# Side-chain swaps in a minibinder against Actinomyces glutaredoxin

The binder covers a surface of Actinomyces glutaredoxin where helices and loops present a hydrophobic patch of tryptophan, leucine and methionine, bordered by charged and polar side chains.

Target sequence: MSGYTVTVFTKPDCQQCRMTTAMLDKVGVSYTAVPIEDYRSLMDVLWAMRLLTMPLVVVRDDGQTAASIGGRCAASWLDTATAYWGGFRPDSIRHWASVIQDSRGAEAAS

Starting minibinder, 65 residues: NVERKMRLLDLFNSVVSDLIKEGYPGFDEDALLDILQSAIAAGDSYEETRAKLLEFKEDVKAANQ

This is the structural model for those sequences.
């Protein structure tokens, strides 16, 4: 089993969202894309953090998905993520593609 | 208000998307965010806020011709 999940929070008509998912596909990273409007408590956190540029990409190593955000504490959910960023960031995508691929190679060798 | 925040987030990101599509990816995104936050703090209507963000977009295009 992979130790990483990648969630992409998107909005409609979003150039950087399309660029992000296209590159994730190209480099072979599996991800789940979900609409930010379904996650209102997370949206409030993003406003407070001044992190409004879509998409929000979140990498976790604990198996939690966007469904676990719930009403508990979206700030904590994001703060405990392995990594996150806003907008199209090819350096971050390449970095995490490499990390995830290495984790799969190590897992397959064991 | 959640609905207002969603509309403004959509507006902010539509301006970002337009600038990238029109060939101006190097604009000052923090300045755009500051304009948005200042409009909210001033109590501007949605339409007043929209006008300010669109003015920024036109200013970026004019500065980079």
């Amino acid at each position: 089993m992979s130790g990483y999940t990648v969630t992409v929070f998107t909005k409609p008509d979003c150039q950087q969202c399309r660029m992000t998912t296209a590159m994730l596909d190209k480099v072979g990273v599996s991800y789940t894309a979900v609409p930010i409007e379904d996650y209102r408590s997370l949206m409030d956190v993003l406003w407070a953090m001044r992190l409004l540029t879509m998409p929000l990409v979140v990498v976790r190593d604990d198996g939690q998905t966007a469904a676990s955000i719930g009403g508990r504490c979206a700030a904590s959910w994001l703060d405990t993520a392995t990594a996150y960023w806003g907008g199209f960031r090819p350096d971050s995508i390449r970095h995490w593609a490499s990390v995830i691929q290495d984790s799969r190679g190590a897992e397959a060798a064991s | 208000n959640v609905e207002r925040k969603m509309r403004l987030l959509d507006l902010f990101n539509s301006v970002v998307s337009d600038l990238i599509k029109e060939g101006y990816p190097g604009f000052d995104e923090d300045a755009l965010l500051d304009i948005l936050q200042s409009a909210i703090a001033a109590g501007d209507s949605y339409e007043e806020t929209r006008a300010k963000l669109l003015e920024f977009k036109e200013d970026v295009k004019a500065a980079n011709q």

The patch consists of target M43, W47, L52 and M54. Binder helix 1 runs across it, from target R40 and D44 to Q15 and Q16, while helix 2 meets target W47, R50, L52 and T53. All structures and binding effects here are computed, and none comes from an experiment.

Each step applies one or two swaps to the binder's running best, initially the starting design.

## Step 1

Problem: What does V16I, in helix 1, do to the starting design?

Solution: V16I is predicted to stabilize the complex. Valine only grazes target Q16, whereas isoleucine, one carbon larger, also brushes target T53. The added reach may fill a little space at the interface edge. V16I joins the running best.

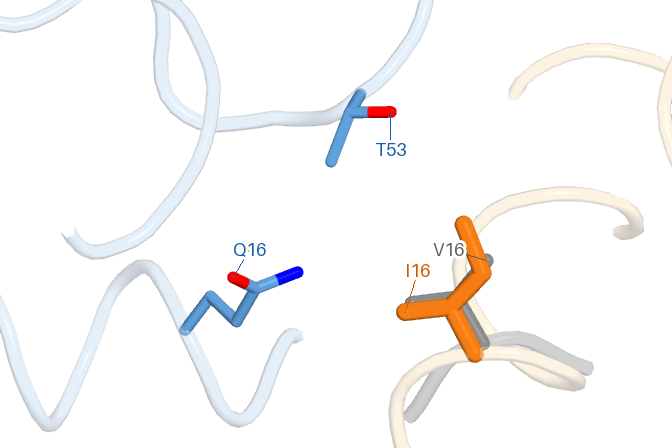
V16I beside target Q16 and T53, with the old side chain in gray, the new one in orange and target residues in blue. These views use one predicted model apiece and draw its polar contacts as dashes; a bond that most other predictions lack is treated as absent in the text.

## Step 2

Problem: How does the running best respond to D10A in helix 1?

Solution: D10A is computed to be strongly unfavorable and is dropped. The aspartate rests against target K11, and with alanine the binder has no reliable modelled position. Alanine suits a helix but is probably too short to maintain that contact.

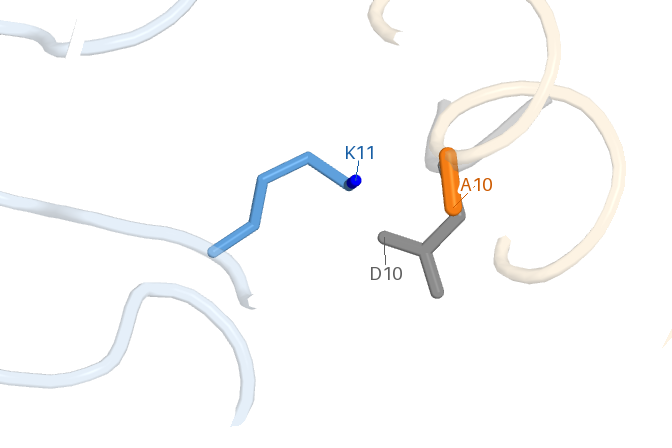
D10A laid onto the earlier design's pose, near target K11.

## Step 3

Problem: K5I puts a branched hydrocarbon in helix 1. What follows?

Solution: The variant scores far below the running best, which stands. Binder K5 forms a salt bridge with target D44 and lies against target W47. Isoleucine cannot pair with the acid, a plausible reason why no dependable bound arrangement emerges.

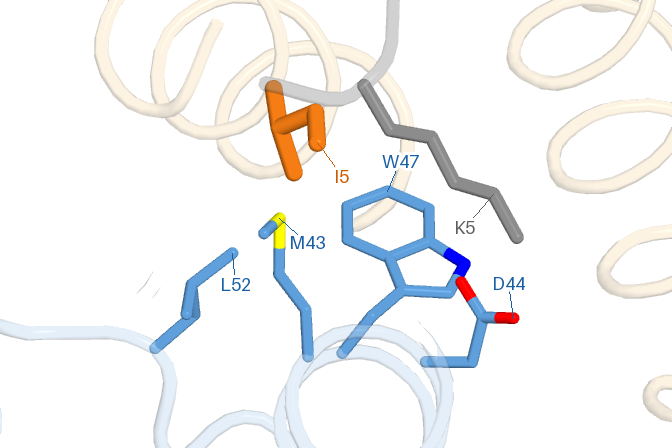
K5I among target M43, D44, W47 and L52.

## Step 4

Problem: What is the effect of L9P, within helix 1?

Solution: L9P is predicted to destabilize the complex severely, so leucine stays. It contacts target M54 in the hydrophobic patch, while the proline variant cannot be placed with confidence. Proline lacks a backbone amide hydrogen and probably distorts the main binding helix.

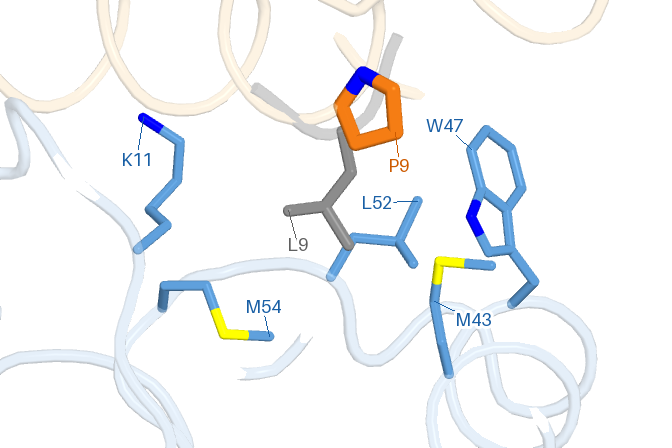
L9P overlaid on the earlier pose, with target K11, M43, W47, L52 and M54.

## Step 5

Problem: L33F brings an aromatic ring to helix 2. How does it fare?

Solution: L33F is predicted to diminish binding sharply and is set aside. Leucine nestles against target R50 and L52; with phenylalanine, the docking becomes uncertain. Both are hydrophobic, which suggests that size and shape matter here.

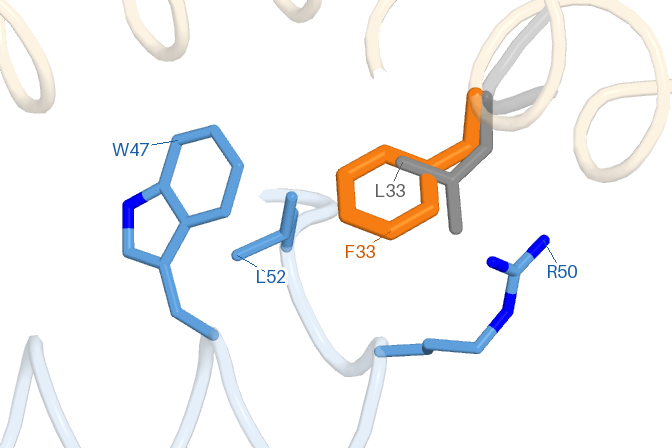
L33F set onto the earlier pose, beside target W47, R50 and L52.

## Step 6

Problem: What happens when helix 1 takes M6Y and N13W together?

Solution: The pair scores far below the running best, and neither is kept. Binder M6 touches target E37 and M43. Binder N13 contacts target K11 and M54 and hydrogen-bonds to the backbone of target L52 and M54. The variant has no convincing binding mode. Tryptophan seems unlikely to reproduce those bonds, but either ring could cause crowding.

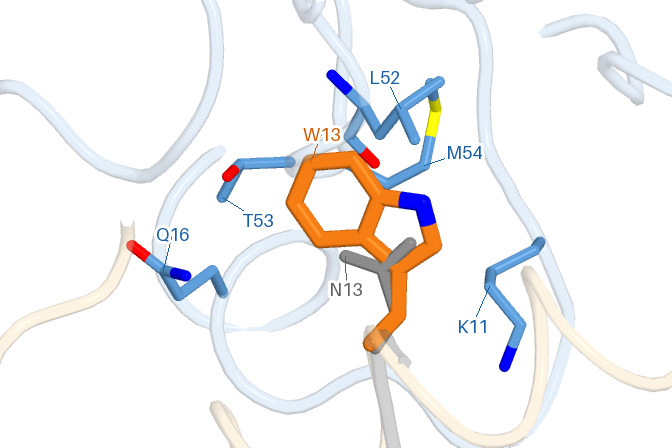
N13W superimposed on the earlier pose, among target K11, Q16, L52, T53 and M54.

## Step 7

Problem: How do K5L in helix 1 and N64K in helix 3 act together?

Solution: They are computed to be highly unfavorable and are discarded. Leucine cannot make lysine's salt bridge to target D44, and the binder's placement becomes unreliable. Binder N64 has no persistent target contact, so K5L is the likelier cause, though this step cannot separate them.

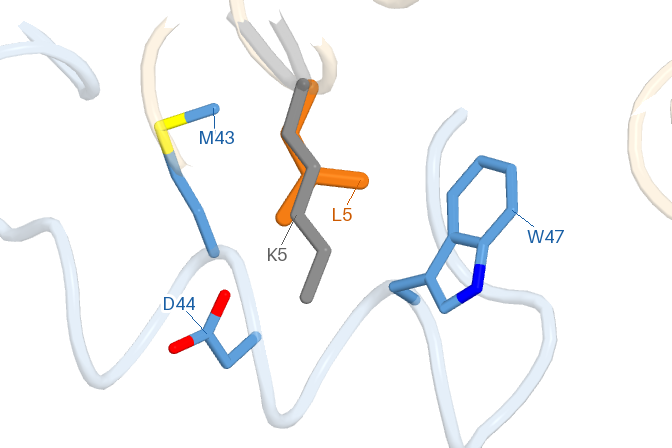
K5L near target M43, D44 and W47.

## Step 8

Problem: What does K5L do alone?

Solution: By itself, K5L is predicted to destabilize the complex greatly, so the previous result does not require N64K. Again no trustworthy pose appears. Leucine could in principle cover target W47, but hydrophobicity apparently cannot replace the charge pairing with target D44. The running best keeps K5.

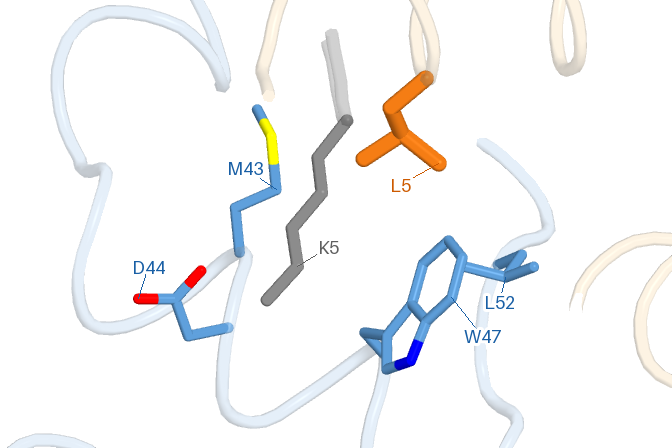
K5L with target M43, D44, W47 and L52.

## Step 9

Problem: K5S makes the same position small and polar. How does it compare?

Solution: K5S scores far below the running best and is not retained. Its bound geometry is unresolved. Serine is uncharged and probably too short for either of lysine's roles, pairing with target D44 or covering target W47.

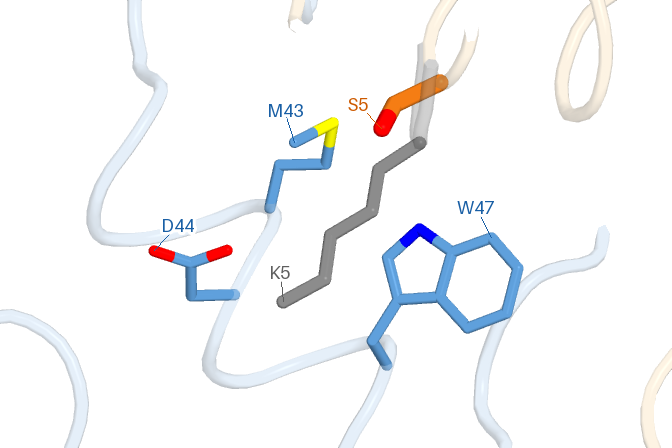
K5S laid onto the earlier pose, near target M43, D44 and W47.

## Step 10

Problem: N13Q and I16L each preserve a side chain's chemical class in helix 1. What results?

Solution: Together they are predicted to diminish binding greatly, and both are dropped. No pose is well supported. Glutamine's extra carbon may displace the amide that bonds to the backbone of target L52 and M54, while leucine moves the branch point near target Q16 and T53. Either could be responsible.

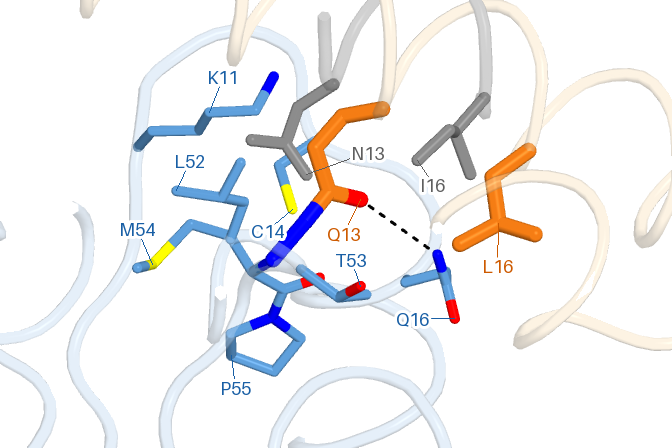
N13Q and I16L among target K11, C14, Q16, L52, T53, M54 and P55.

## Step 11

Problem: In helix 2, D30E lengthens one side chain and I40A shortens another. What is the net effect?

Solution: The combination is computed to be strongly favorable, and both swaps enter the running best. Where aspartate only skims target R50, glutamate forms a salt bridge with it. Alanine retains little of isoleucine's contact with target W47, but binder Q37 gains a hydrogen bond to that residue's backbone. Binder V2 and N13 also gain contacts with target M43 and T53, respectively. The helices may be settling more closely, although neither swap can be credited alone.

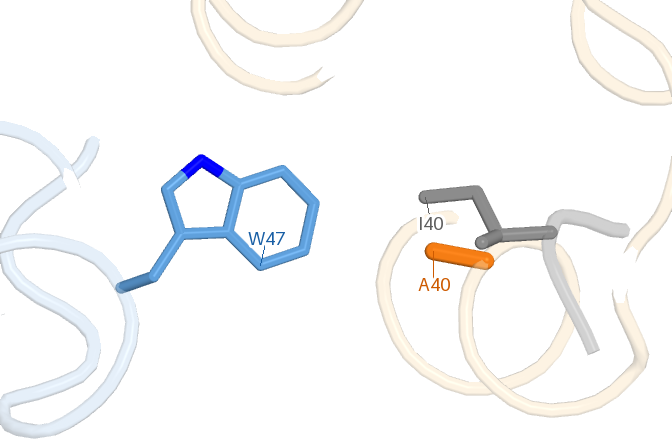
I40A beside target W47.

## Step 12

Problem: What comes of combining N13D in helix 1 with A40G in helix 2?

Solution: This variant scores far below the new running best and is abandoned. Its position on the target is uncertain. Aspartate lacks the side-chain hydrogen-bond donor that asparagine offers the backbone around target L52 and M54. Glycine removes the methyl near target W47 and may loosen the helix, so both could contribute.

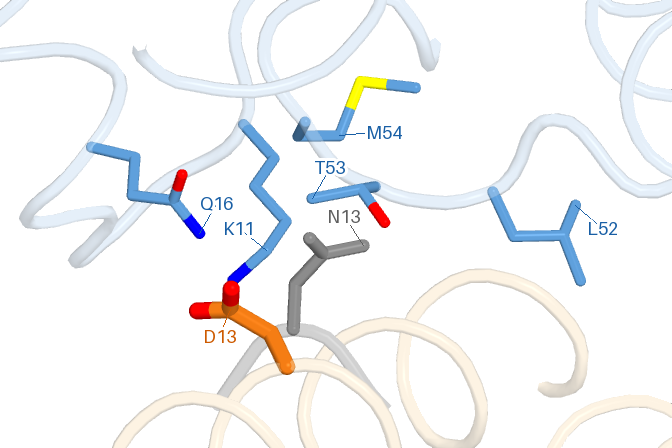
N13D among target K11, Q16, L52, T53 and M54.

## Step 13

Problem: How does the binder fare with F12W in helix 1 and L36W in helix 2?

Solution: The swaps are predicted to destabilize the complex markedly, and neither carries forward. Binder F12 lies against target L52 and T53, and binder L36 against target W47. With both enlarged, no credible docking remains, perhaps because at least one site lacks room for tryptophan.

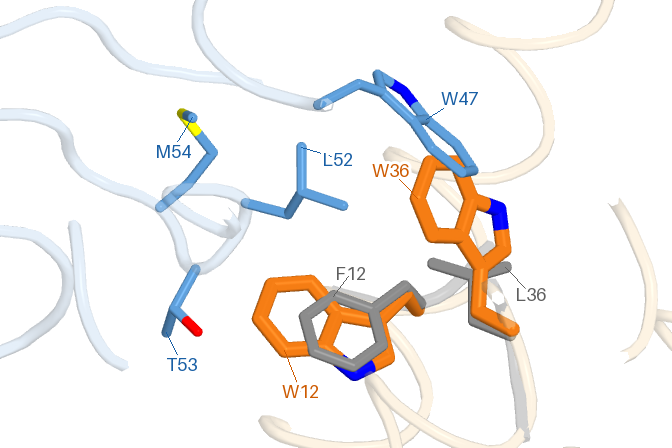
F12W and L36W overlaid on the earlier pose, with target W47, L52, T53 and M54.

## Step 14

Problem: S17D adds a negative charge to helix 1. What does it do?

Solution: S17D is predicted to boost binding and joins the running best. Aspartate keeps serine's hydrogen bond to the backbone of target Q15 and adds close contact with target C14 and Q15. A carboxylate is a good acceptor for backbone amides, which may explain the gain. Elsewhere, binder E3 gains packing against target R40, while binder I20 loses it with target Q15.

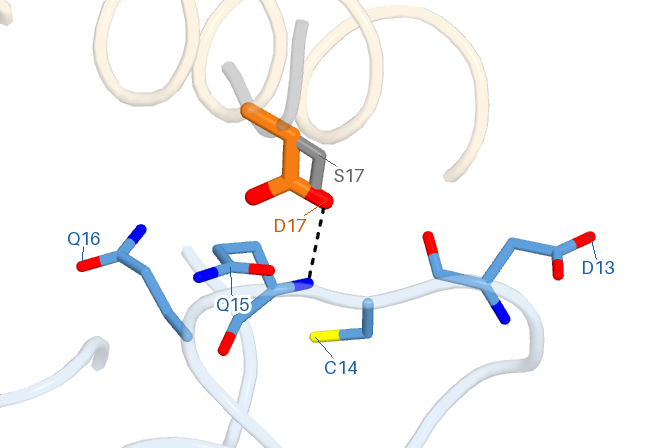
S17D beside target D13, C14, Q15 and Q16.

## Step 15

Problem: What is the outcome of V2L with N13V, both in helix 1?

Solution: The pair is computed to be very unfavorable, leaving the running best unchanged. Binder V2 normally meets target R40 and M43, but this variant cannot be positioned reliably. Valine at position 13 cannot make asparagine's hydrogen bonds to the target backbone, a plausible cause, though V2L may share responsibility.

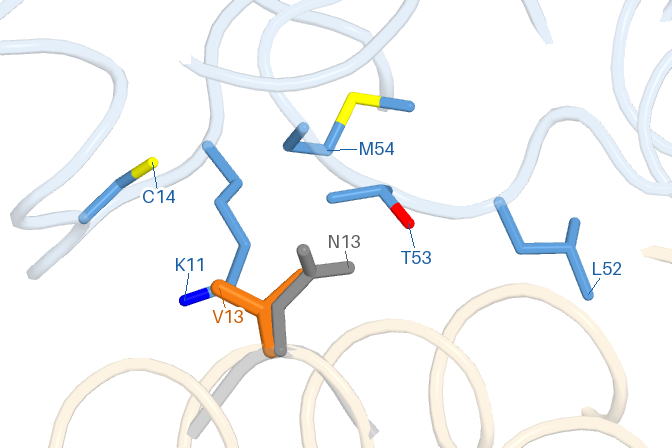
N13V set onto the earlier pose, among target K11, C14, L52, T53 and M54.

## Step 16

Problem: V2R and K5G shift a positive charge along helix 1. How does that compare?

Solution: The design scores far below the running best and is not adopted. Arginine keeps valine's contact with target R40 but loses target M43. Glycine gives up the salt bridge to target D44 and only grazes target M43 and W47. The new charge apparently does not substitute for binder K5, although the two effects are not separated.

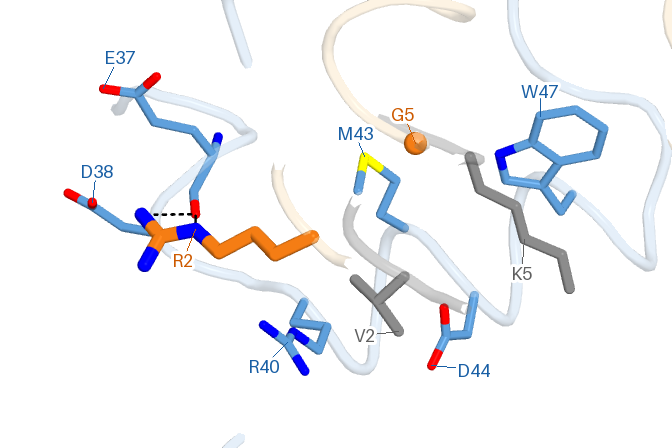
V2R and K5G with target E37, D38, R40, M43, D44 and W47.

## Step 17

Problem: What happens with two aromatic swaps, D10Y in helix 1 and A40W in helix 2?

Solution: The pair is computed to be roughly neutral, so the running best stands. Tyrosine loses the salt bridge that aspartate now makes with target K11, but still lies against that lysine, reaches target P12 and hydrogen-bonds to target E37. Tryptophan makes fuller contact with target W47 than alanine does. Gains and losses may cancel, and in this combination position 10 can do without a charge.

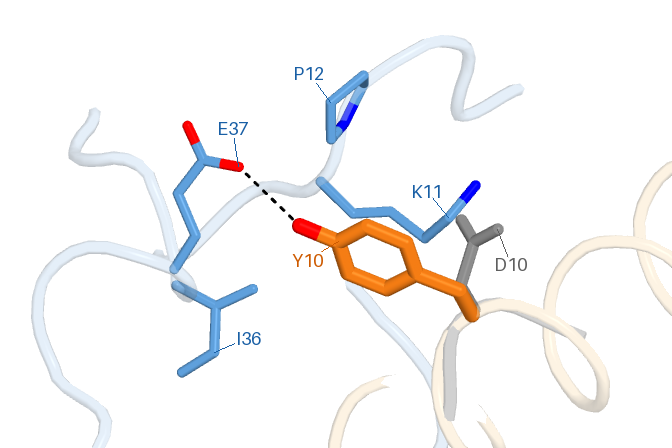
D10Y near target K11, P12, I36 and E37.

## Step 18

Problem: How does D17Y in helix 1 affect the running best?

Solution: D17Y is predicted to diminish binding greatly, and aspartate stays. Tyrosine still touches target Q15 but loses the backbone hydrogen bond and the contact with target C14. Farther away, binder V2 leaves target M43, and binder E3 loses both packing and its salt bridge with target R40. Binder E30 gains a backbone hydrogen bond to target R50. The distant losses suggest that the ring displaces helix 1.

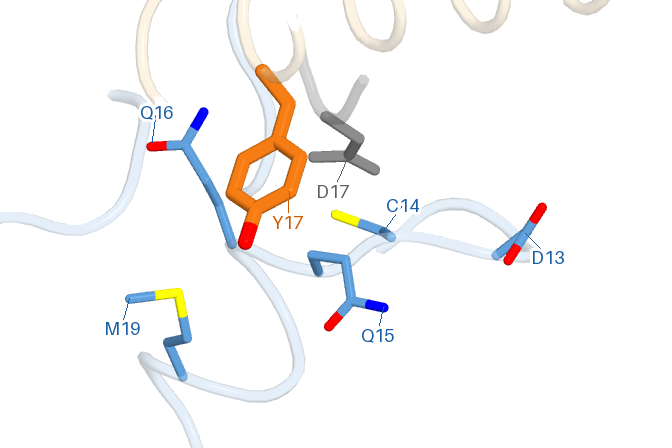
D17Y beside target D13, C14, Q15, Q16 and M19.

## The resulting design

The overall best comes from step 14. It carries V16I, S17D, D30E and I40A, scores far above the starting design and has a confidently predicted interface.

Final sequence: NVERKMRLLDLFNSVIDDLIKEGYPGFDEEALLDILQSAAAAGDSYEETRAKLLEFKEDVKAANQ

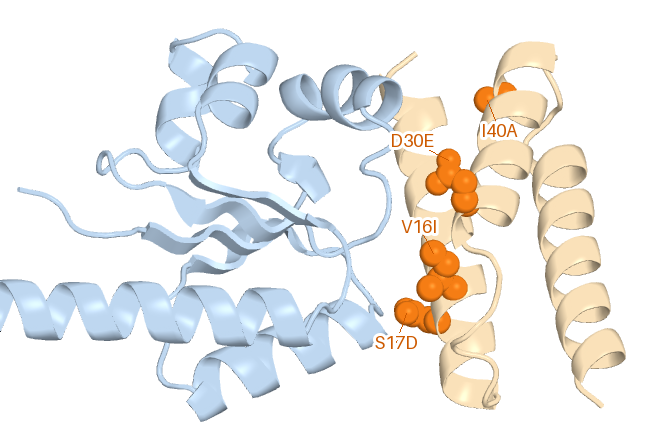
The whole final complex, with the target in pale blue, the binder in pale orange and the side chains changed from the start as orange spheres.

## What this target wants from a binder

The predictions favor a hydrophobic face, made of binder M6, L8, L9, F12, L33 and L36, over target M43, W47, L52 and M54. Around it, they favor polar side chains of suitable reach: lysine at binder position 5 for target D44 and W47, and aspartate at 17 for the backbone of target Q15. Asparagine at 13 appears well matched to the backbone of target L52 and M54, although every replacement comes with a second swap.

Binder acids E3 and D10 pair with target R40 and K11, respectively, and binder E30 and D34 with target R50. Glutamate at 30 is favored together with alanine at 40, and isoleucine is preferred to valine at 16. Positions 10 and 40 tolerate aromatic rings when changed together.

The predictions argue against proline at binder position 9, alanine at 10, tyrosine at 17, phenylalanine at 33, paired tryptophans at 12 and 36, and trading the lysine at 5 for an uncharged side chain.